# Designing an antibody Fv against the DUF7683 domain-containing protein from Propionibacteriales

This target presents an awkward mix of chemistry. Acidic side chains crowd its strands and loops, but aromatic rings and small, flat alanine and glycine stretches lie between them. A binder needs positive charge to answer the acids, apolar surface for the rings, and side chains modest enough to fit where the target offers little but backbone. The antibody here approaches mainly through its heavy chain.

No laboratory measurement supports the structures or the binding outcomes below; all are computed.

Target sequence: MRVKREIAAYGEDDEFVFAQEFPEEKISELRPLFDYGDDDELYAGAYEVTDDIRDRVAAILGIELKPDLSYYVEASEAAD

Starting antibody, VH then VL: VH: QVQLVESGPALVKPTQTLTLTCSFSGFFLSKLRIKVSWIRQPPGKALEWLALIGHLDKKTYSSSLKTRLTISKDTSKSQVVLTMTNMDPVDTATYYCARTESLSPNTGDAFVLWGRGTLVTVSS VL: QPVLTQPPSASGTPGQRVTISCSGSSSNIGDNPVSWYQQVPGTAPKLLIYGNSERASGVPDRFSGSKSATSASLAISGLQSEDEADYYCAAPLGSGSKEFVFGGGTKLTVL

The two are predicted to dock like this:
Amino acid sequence: MRVKREIAAYGEDDEFVFAQEFPEEKISELRPLFDYGDDDELYAGAYEVTDDIRDRVAAILGIELKPDLSYYVEASEAAD
Amino acid sequence: QVQLVESGPALVKPTQTLTLTCSFSGFFLSKLRIKVSWIRQPPGKALEWLALIGHLDKKTYSSSLKTRLTISKDTSKSQVVLTMTNMDPVDTATYYCARTESLSPNTGDAFVLWGRGTLVTVSS
Amino acid sequence: QPVLTQPPSASGTPGQRVTISCSGSSSNIGDNPVSWYQQVPGTAPKLLIYGNSERASGVPDRFSGSKSATSASLAISGLQSEDEADYYCAAPLGSGSKEFVFGGGTKLTVL
């Protein structure tokens, strides 16, 4: 099973807007920013990019985050 | 394809709390960005929507039942759980969980895949 | 009164066209997409129509949906004996609401 890593954007009422894939190696830089409990690979949920970590996540991923959207780090099963 | 299976007690006494589990097979819940609804149907009667939990854990409840309902999910177990307090014989029904999603832009949500349902009887 | 009103029953003979109505208000059917569900007795419901008029995967094109003002309609043309079932409409309770409501259901009998 291959895992795909995405940062996903949501609008009002949790409406999905878009997602952008990022390289697996970025997980080691992202992990300390989230409260992951036993999920140290960030597999099991949608991890919210809160206001206090937004700039750091943007820098790690090399992306611009729109101020009117909510962002989450997510994992999914990649199709072969 | 994702399958949904409801589980819980077949018999509950009045005033007890009902706990129902909706189990998904084959996928992480986050993979499909899916929502889950609970819907019930008393014998011989119409469908009644109870609750929704979204991909991002946003919860919505039937206005008439909200004080009795709690919905949650455990993504590590691929499960959604509904609890309903203070059960009464009028709550006897088949309880369904259903995958809820917007299949196309601007078409809104629909209940796209249903479990087979589990009958809960509330009786002394 | 139910929020979404359907006739309690409908009937037709094989080959005929039958329509089932679903009446609501501006805040539910008027502002929101309607979906329709078929329930064969003893089974779980299945999605027929979403977004007022879009057929779900595997649904024959003899099933069609439409909406006008605060009323929605499910039409079944070329009626077949296997179409005998209960049919439910559903919509959000109000504008922008995530709370859903079902119609009371229509029992369709194929004579």

Binder residues carry the prefix H: or L: and are numbered sequentially along each chain; target residues have no prefix. In the starting model, H:Arg33 in CDR-H1 forms salt bridges with Glu6 and Glu74, hydrogen-bonds to Tyr10 and packs against Phe16. H:Lys31 pairs with Glu77, and H:Lys58 in CDR-H2 pairs with Asp13. H:Leu56 lies against Tyr10, Asp14 and Tyr72. This is the first parent sequence.

## Tryptophan in place of H:His55

With this single CDR-H2 substitution, predicted binding is reduced, and the parent sequence stays. H:His55 packs on Tyr10 and hydrogen-bonds to both Tyr10 and Glu74. The tryptophan model is too uncertain to assign contacts. One plausible reason is size: the indole is much bulkier than the imidazole it replaces.

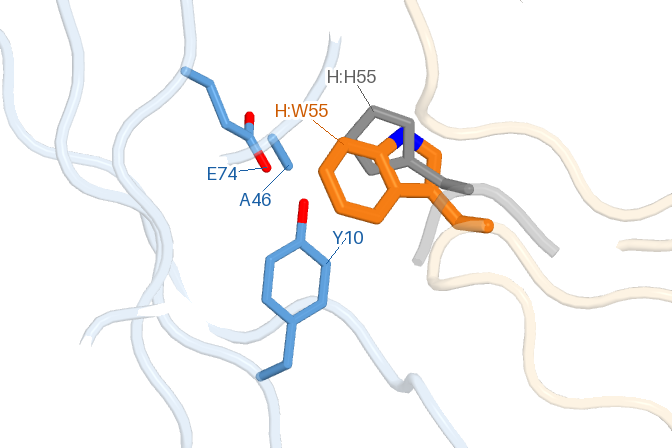
Tryptophan (orange) replaces H:His55 (gray), with target residues Tyr10, Ala46 and Glu74 in blue. The close-ups each come from a single predicted structure, whose polar contacts are dashed; the description keeps to bonds found in a majority of the models.

## Methionine in place of H:Asn106

Predicted binding is unchanged by this CDR-H3 substitution, so the parent sequence is kept. H:Asn106 has no steady contact with the target here, leaving little to lose. Where the methionine settles cannot be read reliably.

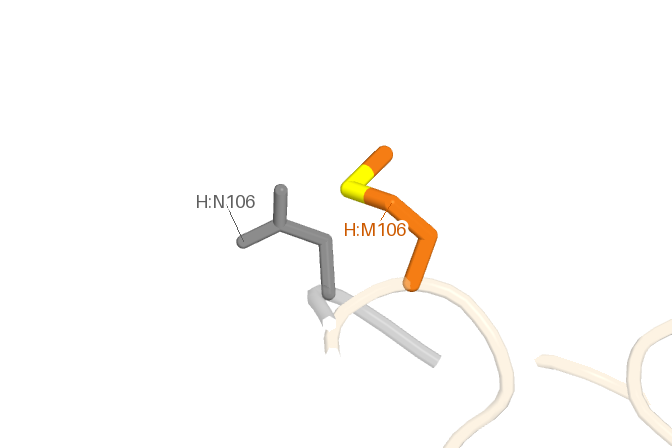
Methionine replaces H:Asn106, with no target residue close enough to be drawn.

## Valine in place of H:Ser104

This candidate, also altered in CDR-H3, is level with the parent sequence in predicted binding and does not replace it. Neither serine nor valine holds a steady target contact. H:Arg33 gains packing on Tyr10 elsewhere in the model, without a visible benefit to the prediction.

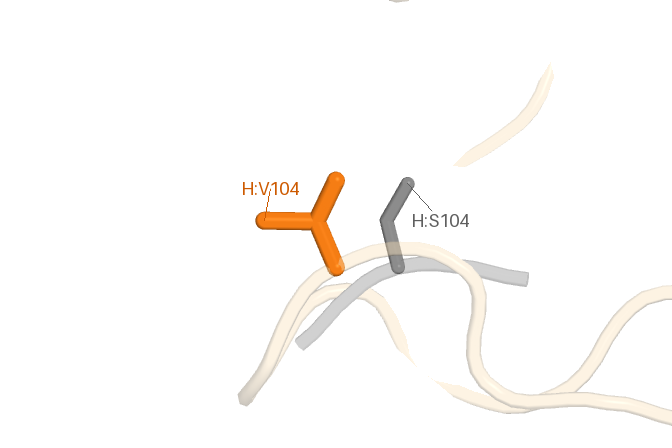
Valine replaces H:Ser104, with no target residue close enough to be drawn.

## Leucine in place of H:Phe28

Predicted binding again stays unchanged, and the parent sequence is retained. H:Phe28, in CDR-H1, packs on Met1 at the edge of the site. Leucine is also apolar, which may be why the exchange is tolerated, although its own contacts are not resolved with confidence.

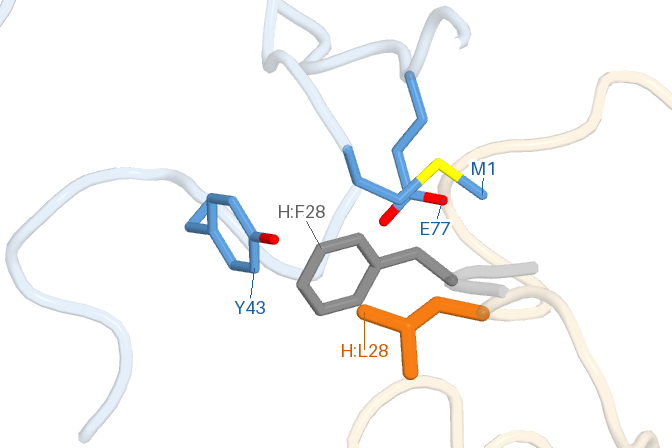
Leucine replaces H:Phe28 near target residues Met1, Tyr43 and Glu77.

## Arginine in place of H:Gly26

Adding a positive charge at this CDR-H1 position leaves predicted binding unchanged; the parent sequence remains. Neither glycine nor arginine makes a steady contact, so the new charge finds no acidic partner. The only recorded shift is in H:Lys58, whose packing moves from Asp14 to Asp13.

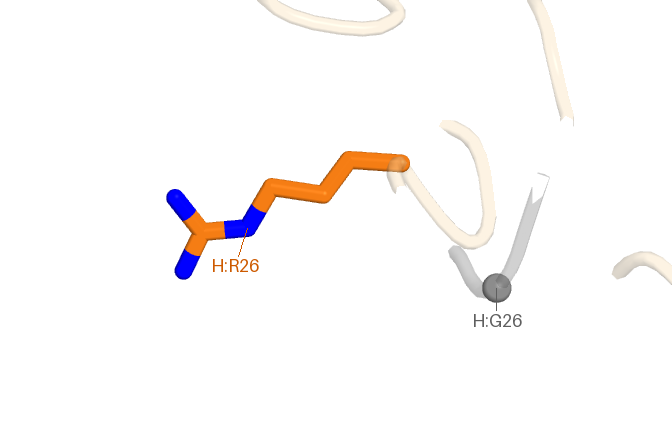
Arginine replaces H:Gly26, with the old binder laid onto the new pose and no target residue close enough to be drawn.

## Leucine, lysine and arginine in place of H:Phe28, H:Arg33 and L:Lys98

Together, these three substitutions give reduced predicted binding, and the parent sequence stands. The main contacts at stake belong to H:Arg33, with its two salt bridges, its hydrogen bond to Tyr10 and its packing on Phe16. Lysine keeps the charge but not arginine's broad, flat head group, which may matter here. L:Lys98, in CDR-L3, only grazes Asp13 beforehand. No new contact is modelled confidently, and the combination does not isolate a cause.

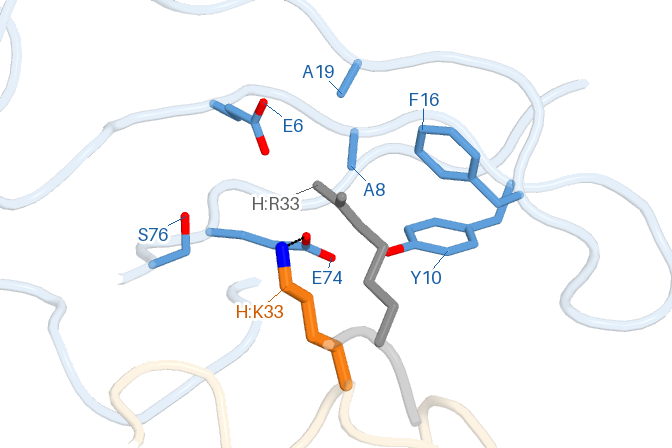
Lysine replaces H:Arg33 among target residues Glu6, Ala8, Tyr10, Phe16, Ala19, Glu74 and Ser76.

## Isoleucine, histidine and tyrosine in place of H:Phe28, H:Ser30 and H:Arg33

For this CDR-H1 triple, predicted binding is reduced and the parent sequence is not displaced. Beforehand, the side chain of H:Ser30 hydrogen-bonds to the backbone of Ala75, while H:Arg33 bridges Glu6 and Glu74. Tyrosine is uncharged at this position and cannot replace those salt bridges, a likely contributor. The new side chains have no dependable placement, so their separate effects remain unknown.

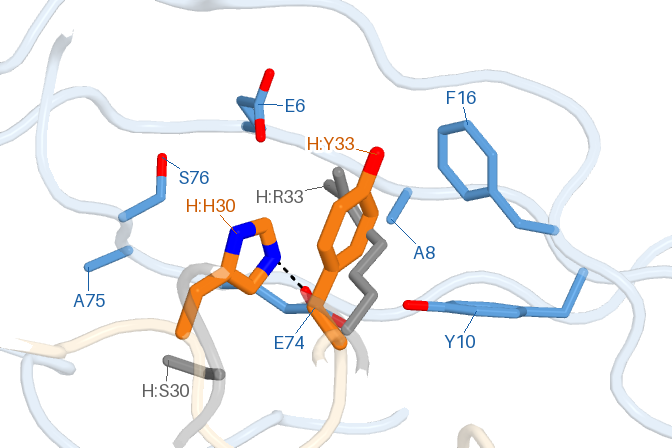
Tyrosine replaces H:Arg33 and histidine replaces H:Ser30 near target residues Glu6, Ala8, Tyr10, Phe16, Glu74, Ala75 and Ser76.

## Valine, tryptophan and tyrosine in place of H:Arg33, H:His55 and H:Leu56

The parent sequence also outlasts this candidate, whose predicted binding is reduced. Valine removes the charge that pairs with Glu6 and Glu74, probably a cost. Tryptophan displaces a histidine that contacts Tyr10 and Glu74, and tyrosine displaces a leucine that packs on Tyr10, Asp14 and Tyr72. None of the three replacements can be placed with confidence, nor can their shares of the loss be separated.

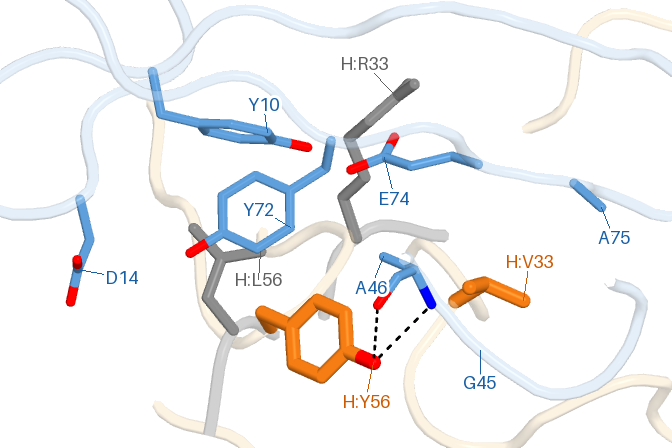
Tyrosine replaces H:Leu56 and valine replaces H:Arg33 near target residues Tyr10, Asp14, Gly45, Ala46, Tyr72, Glu74 and Ala75.

## Proline in place of H:Lys58

Predicted binding is reduced by this lone CDR-H2 substitution, and the parent sequence continues. H:Lys58 forms a salt bridge with Asp13 and packs on Asp14. Proline is uncharged, so losing that pairing is a reasonable explanation, though the new model is uncertain.

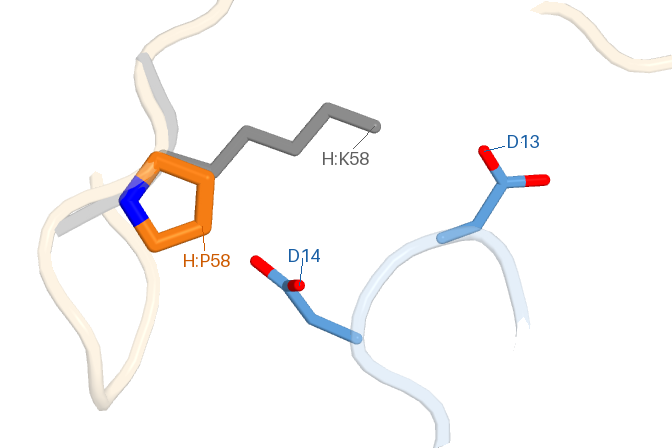
Proline replaces H:Lys58 near target residues Asp13 and Asp14, with the variant laid onto the earlier design's pose.

## Tyrosine, threonine, asparagine and valine in place of H:Ser30, H:Lys31, H:Lys58 and H:Ser104

Predicted binding is improved, and this candidate becomes the new parent sequence. The gain comes despite the loss of two salt bridges, H:Lys31 with Glu77 and H:Lys58 with Asp13. H:Tyr30 now packs on Ala44 and shares a backbone-to-backbone hydrogen bond with Ala46; H:Thr31 packs on Glu74. H:Asn58 has no steady contact, and H:Val104 just reaches Phe16.

The whole pose shifts. H:Leu32 gains packing on Tyr10 and Tyr72 and a hydrogen bond from its backbone to Glu74, while H:Arg33 and H:His55 give up contacts with Tyr10. The added apolar contact with the rings may help offset the lost charge pairs, but the gain belongs to the set, not to any one member.

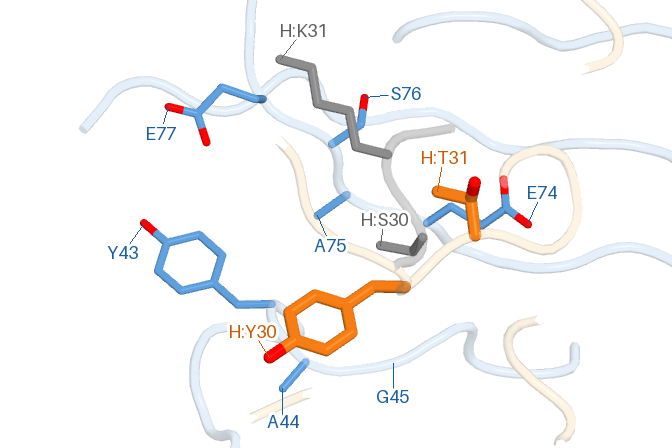
Tyrosine replaces H:Ser30 and threonine replaces H:Lys31 near target residues Tyr43, Ala44, Gly45, Glu74, Ala75, Ser76 and Glu77.

## Arginine, phenylalanine, serine and proline in place of H:Gly26, H:Tyr30, H:Thr31 and H:Leu32

This CDR-H1 set leaves predicted binding reduced, so the parent sequence holds. H:Pro32 keeps its predecessor's packing on Tyr10, Asp14 and Tyr72 but not the backbone hydrogen bond to Glu74. H:Phe30 only brushes Ala46, whereas H:Tyr30 packs on Ala44 and hydrogen-bonds to Ala46. H:Ser31 still packs on Glu74, and H:Arg26 finds no steady partner. The pose moves again, and H:His55 exchanges its contacts with Gly45 and Ala46 for packing on Tyr72. Fewer hydrogen bonds may explain part of the loss.

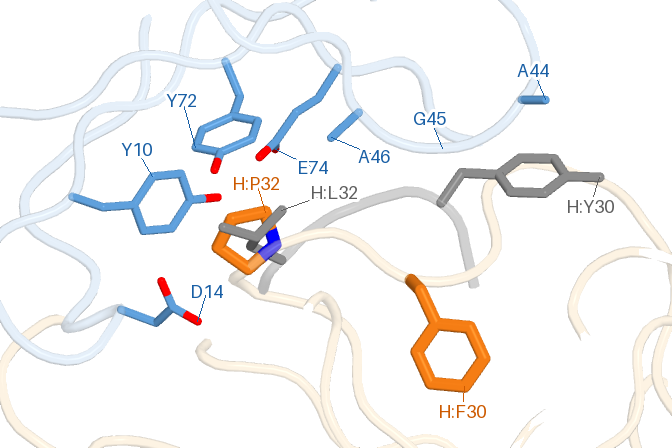
Proline replaces H:Leu32 and phenylalanine replaces H:Tyr30 near target residues Tyr10, Asp14, Ala44, Gly45, Ala46, Tyr72 and Glu74.

## Asparagine in place of H:Arg33

Here one substitution leaves predicted binding strongly reduced; the parent sequence is unaltered. H:Arg33 holds salt bridges with Glu6 and Glu74 and packs on Tyr10 and Phe16. Asparagine is polar but shorter and uncharged, so it cannot supply those salt bridges, the likeliest reason for the large loss. Its own position is unclear.

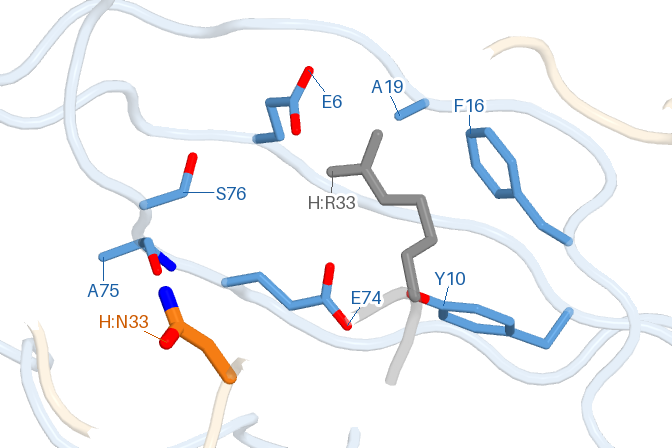
Asparagine replaces H:Arg33 near target residues Glu6, Tyr10, Phe16, Ala19, Glu74, Ala75 and Ser76, with the variant laid onto the earlier design's pose.

## Serine, tyrosine and methionine in place of H:Gly26, H:Arg33 and H:Pro105

Predicted binding is strongly reduced for this candidate, and the parent sequence is kept. H:Gly26 merely grazes Glu77, but H:Arg33 anchors two acids and H:Pro105, in CDR-H3, packs on Phe16, Val17 and Phe18. Tyrosine's lack of positive charge is a probable factor. The methionine's effect cannot be separated from it, and no replacement has a trustworthy set of contacts.

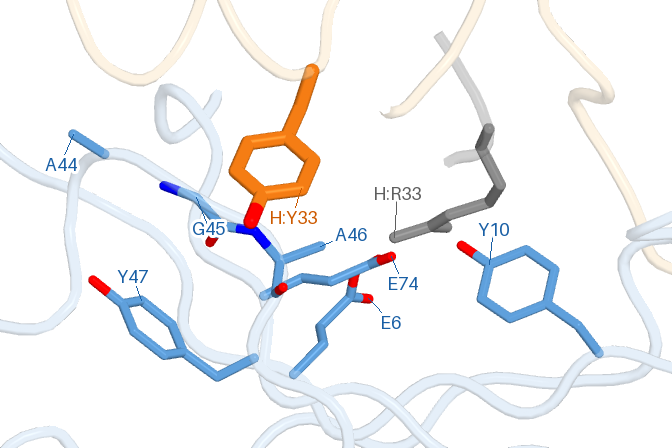
Tyrosine replaces H:Arg33 near target residues Glu6, Tyr10, Ala44, Gly45, Ala46, Tyr47 and Glu74, with the variant laid onto the earlier design's pose.

## Valine in place of H:His55

With this substitution alone, predicted binding is greatly improved, and the candidate becomes the parent sequence. In the shifted pose, H:His55 packs on Gly45 and its side chain hydrogen-bonds to the backbone of Ala46. Valine touches both residues only lightly. H:Leu56 gains packing on Tyr72, while L:Lys98 loses packing on Asp13. A small apolar side chain may suit this glycine-alanine stretch better, but the contacts alone do not account for so large a gain.

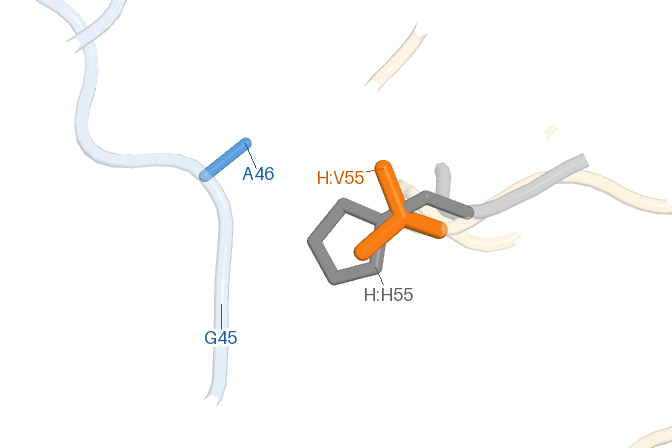
Valine replaces H:His55 beside target residues Gly45 and Ala46.

## Lysine in place of H:Asn58

Restoring the original residue at this position leaves predicted binding strongly reduced, and the parent sequence remains. H:Asn58 has no steady contact, and the lysine's placement is uncertain. Acidic Asp14 lies nearby, so simple charge pairing would suggest the opposite result; the contacts do not explain it.

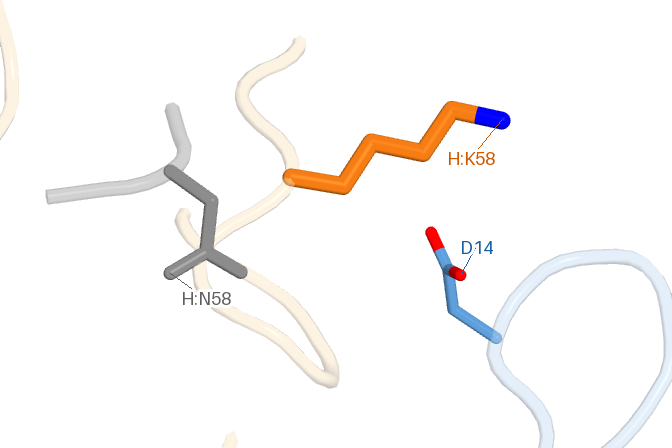
Lysine replaces H:Asn58 near target residue Asp14.

## Serine, methionine and tyrosine in place of H:Tyr30, H:Asn106 and L:Pro92

Predicted binding is improved by the three together, which now form part of the parent sequence. H:Tyr30 packs on Tyr43 and Ala44; the side chain of H:Ser30 instead hydrogen-bonds to the backbone of Tyr43 and Ala75, and it packs on Ala44 and Gly45. H:Met106 keeps the backbone-to-backbone hydrogen bond with Phe16 and adds packing on Glu15 and Val17. L:Tyr92, in CDR-L3, has no steady contact, like the proline before it.

H:Thr31 also gains hydrogen bonds to Tyr10 and Glu74, and H:Val2 packs on Glu77. A small polar side chain at H:30 and an apolar one at H:106 plausibly both help, but they are not tested apart.

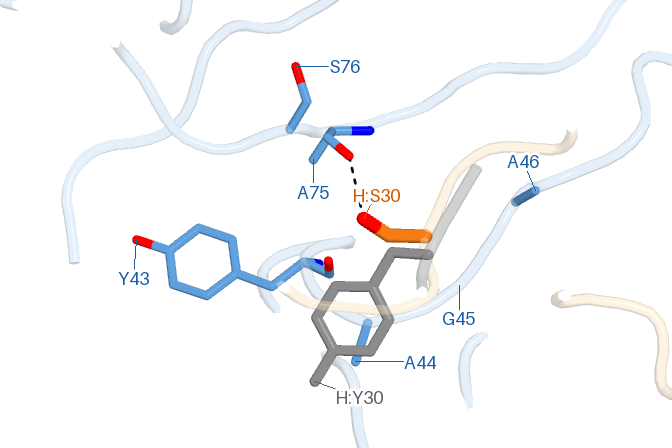
Serine replaces H:Tyr30 near target residues Tyr43, Ala44, Gly45, Ala46, Ala75 and Ser76.

## Aspartate, isoleucine and serine in place of H:Phe27, H:Ser30 and H:Thr31

This CDR-H1 candidate has strongly reduced predicted binding and does not displace the parent sequence. H:Phe27 only skims Met1 and Glu77, but H:Ser30 and H:Thr31 hold hydrogen bonds to Tyr43, Ala75, Tyr10 and Glu74. Isoleucine's side chain cannot form hydrogen bonds, and aspartate adds negative charge to an acidic neighborhood; either may contribute. The new contacts are unresolved, and the three effects remain entangled.

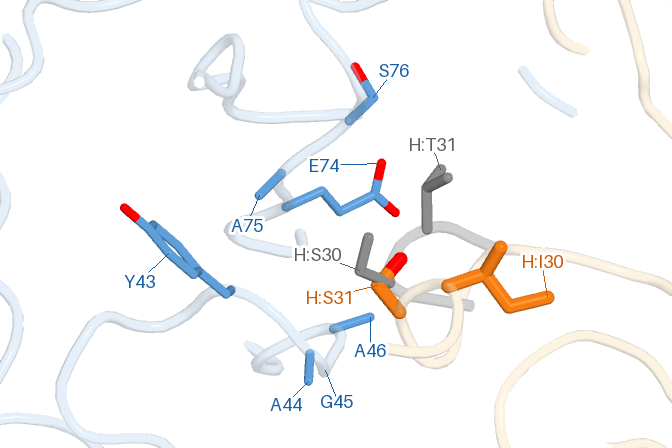
Isoleucine replaces H:Ser30 and serine replaces H:Thr31 near target residues Tyr43, Ala44, Gly45, Ala46, Glu74, Ala75 and Ser76, with the variant laid onto the earlier design's pose.

## The final sequence

The best candidate overall is the parent sequence carrying H:Thr31, H:Val55, H:Asn58, H:Val104, H:Met106 and L:Tyr92, with H:Ser30 as at the start. Its predicted binding is greatly improved over the starting antibody.

Final antibody, VH then VL: VH: QVQLVESGPALVKPTQTLTLTCSFSGFFLSTLRIKVSWIRQPPGKALEWLALIGVLDNKTYSSSLKTRLTISKDTSKSQVVLTMTNMDPVDTATYYCARTESLVPMTGDAFVLWGRGTLVTVSS VL: QPVLTQPPSASGTPGQRVTISCSGSSSNIGDNPVSWYQQVPGTAPKLLIYGNSERASGVPDRFSGSKSATSASLAISGLQSEDEADYYCAAYLGSGSKEFVFGGGTKLTVL

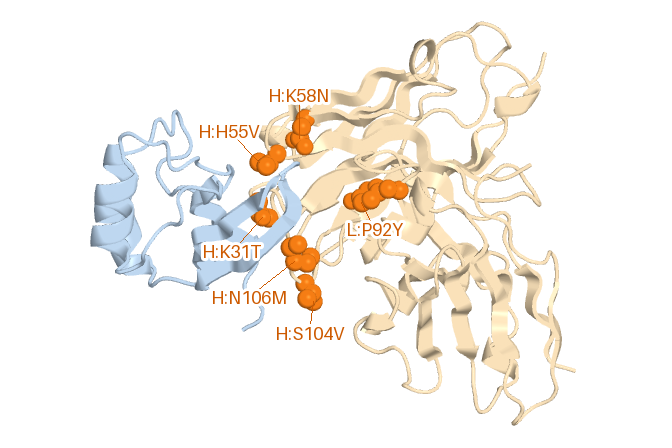
The whole final complex shows the target in pale blue and the binder in pale orange, with side chains that differ from the start as orange spheres.

## What this target wants from a binder

The predictions most consistently favor arginine at H:33, between Glu6 and Glu74 and against Tyr10 and Phe16. Every candidate that replaces it loses predicted binding, and asparagine does so alone. Elsewhere, H:Arg99 pairs with Glu77 and L:Lys98 contacts Asp13 in the final model. Positive charge is not useful everywhere, however: lysine at H:58 serves the starting pose but is strongly disfavored in the later one, where asparagine is preferred.

Beside Gly45 and Ala46, H:55 favors small, apolar valine; tryptophan is disfavored, though it is tested only in the starting pose. At H:30, small, polar serine looks best, and threonine at H:31 suits Tyr10 and Glu74, but evidence for both comes from combined substitutions. Leucines at H:32 and H:56 supply apolar packing for Tyr10 and Tyr72. H:Pro105 and H:Met106 do similar work around Phe16 and Val17; methionine is neutral alone in the starting pose and appears in an improved set later.

H:26, H:28 and H:104 tolerate the single substitutions tried in the starting pose, so they offer some freedom but little demonstrated gain. The predictions advise against removing the charge at H:33, placing bulk at H:55, or assuming that a residue's value survives a shift in pose.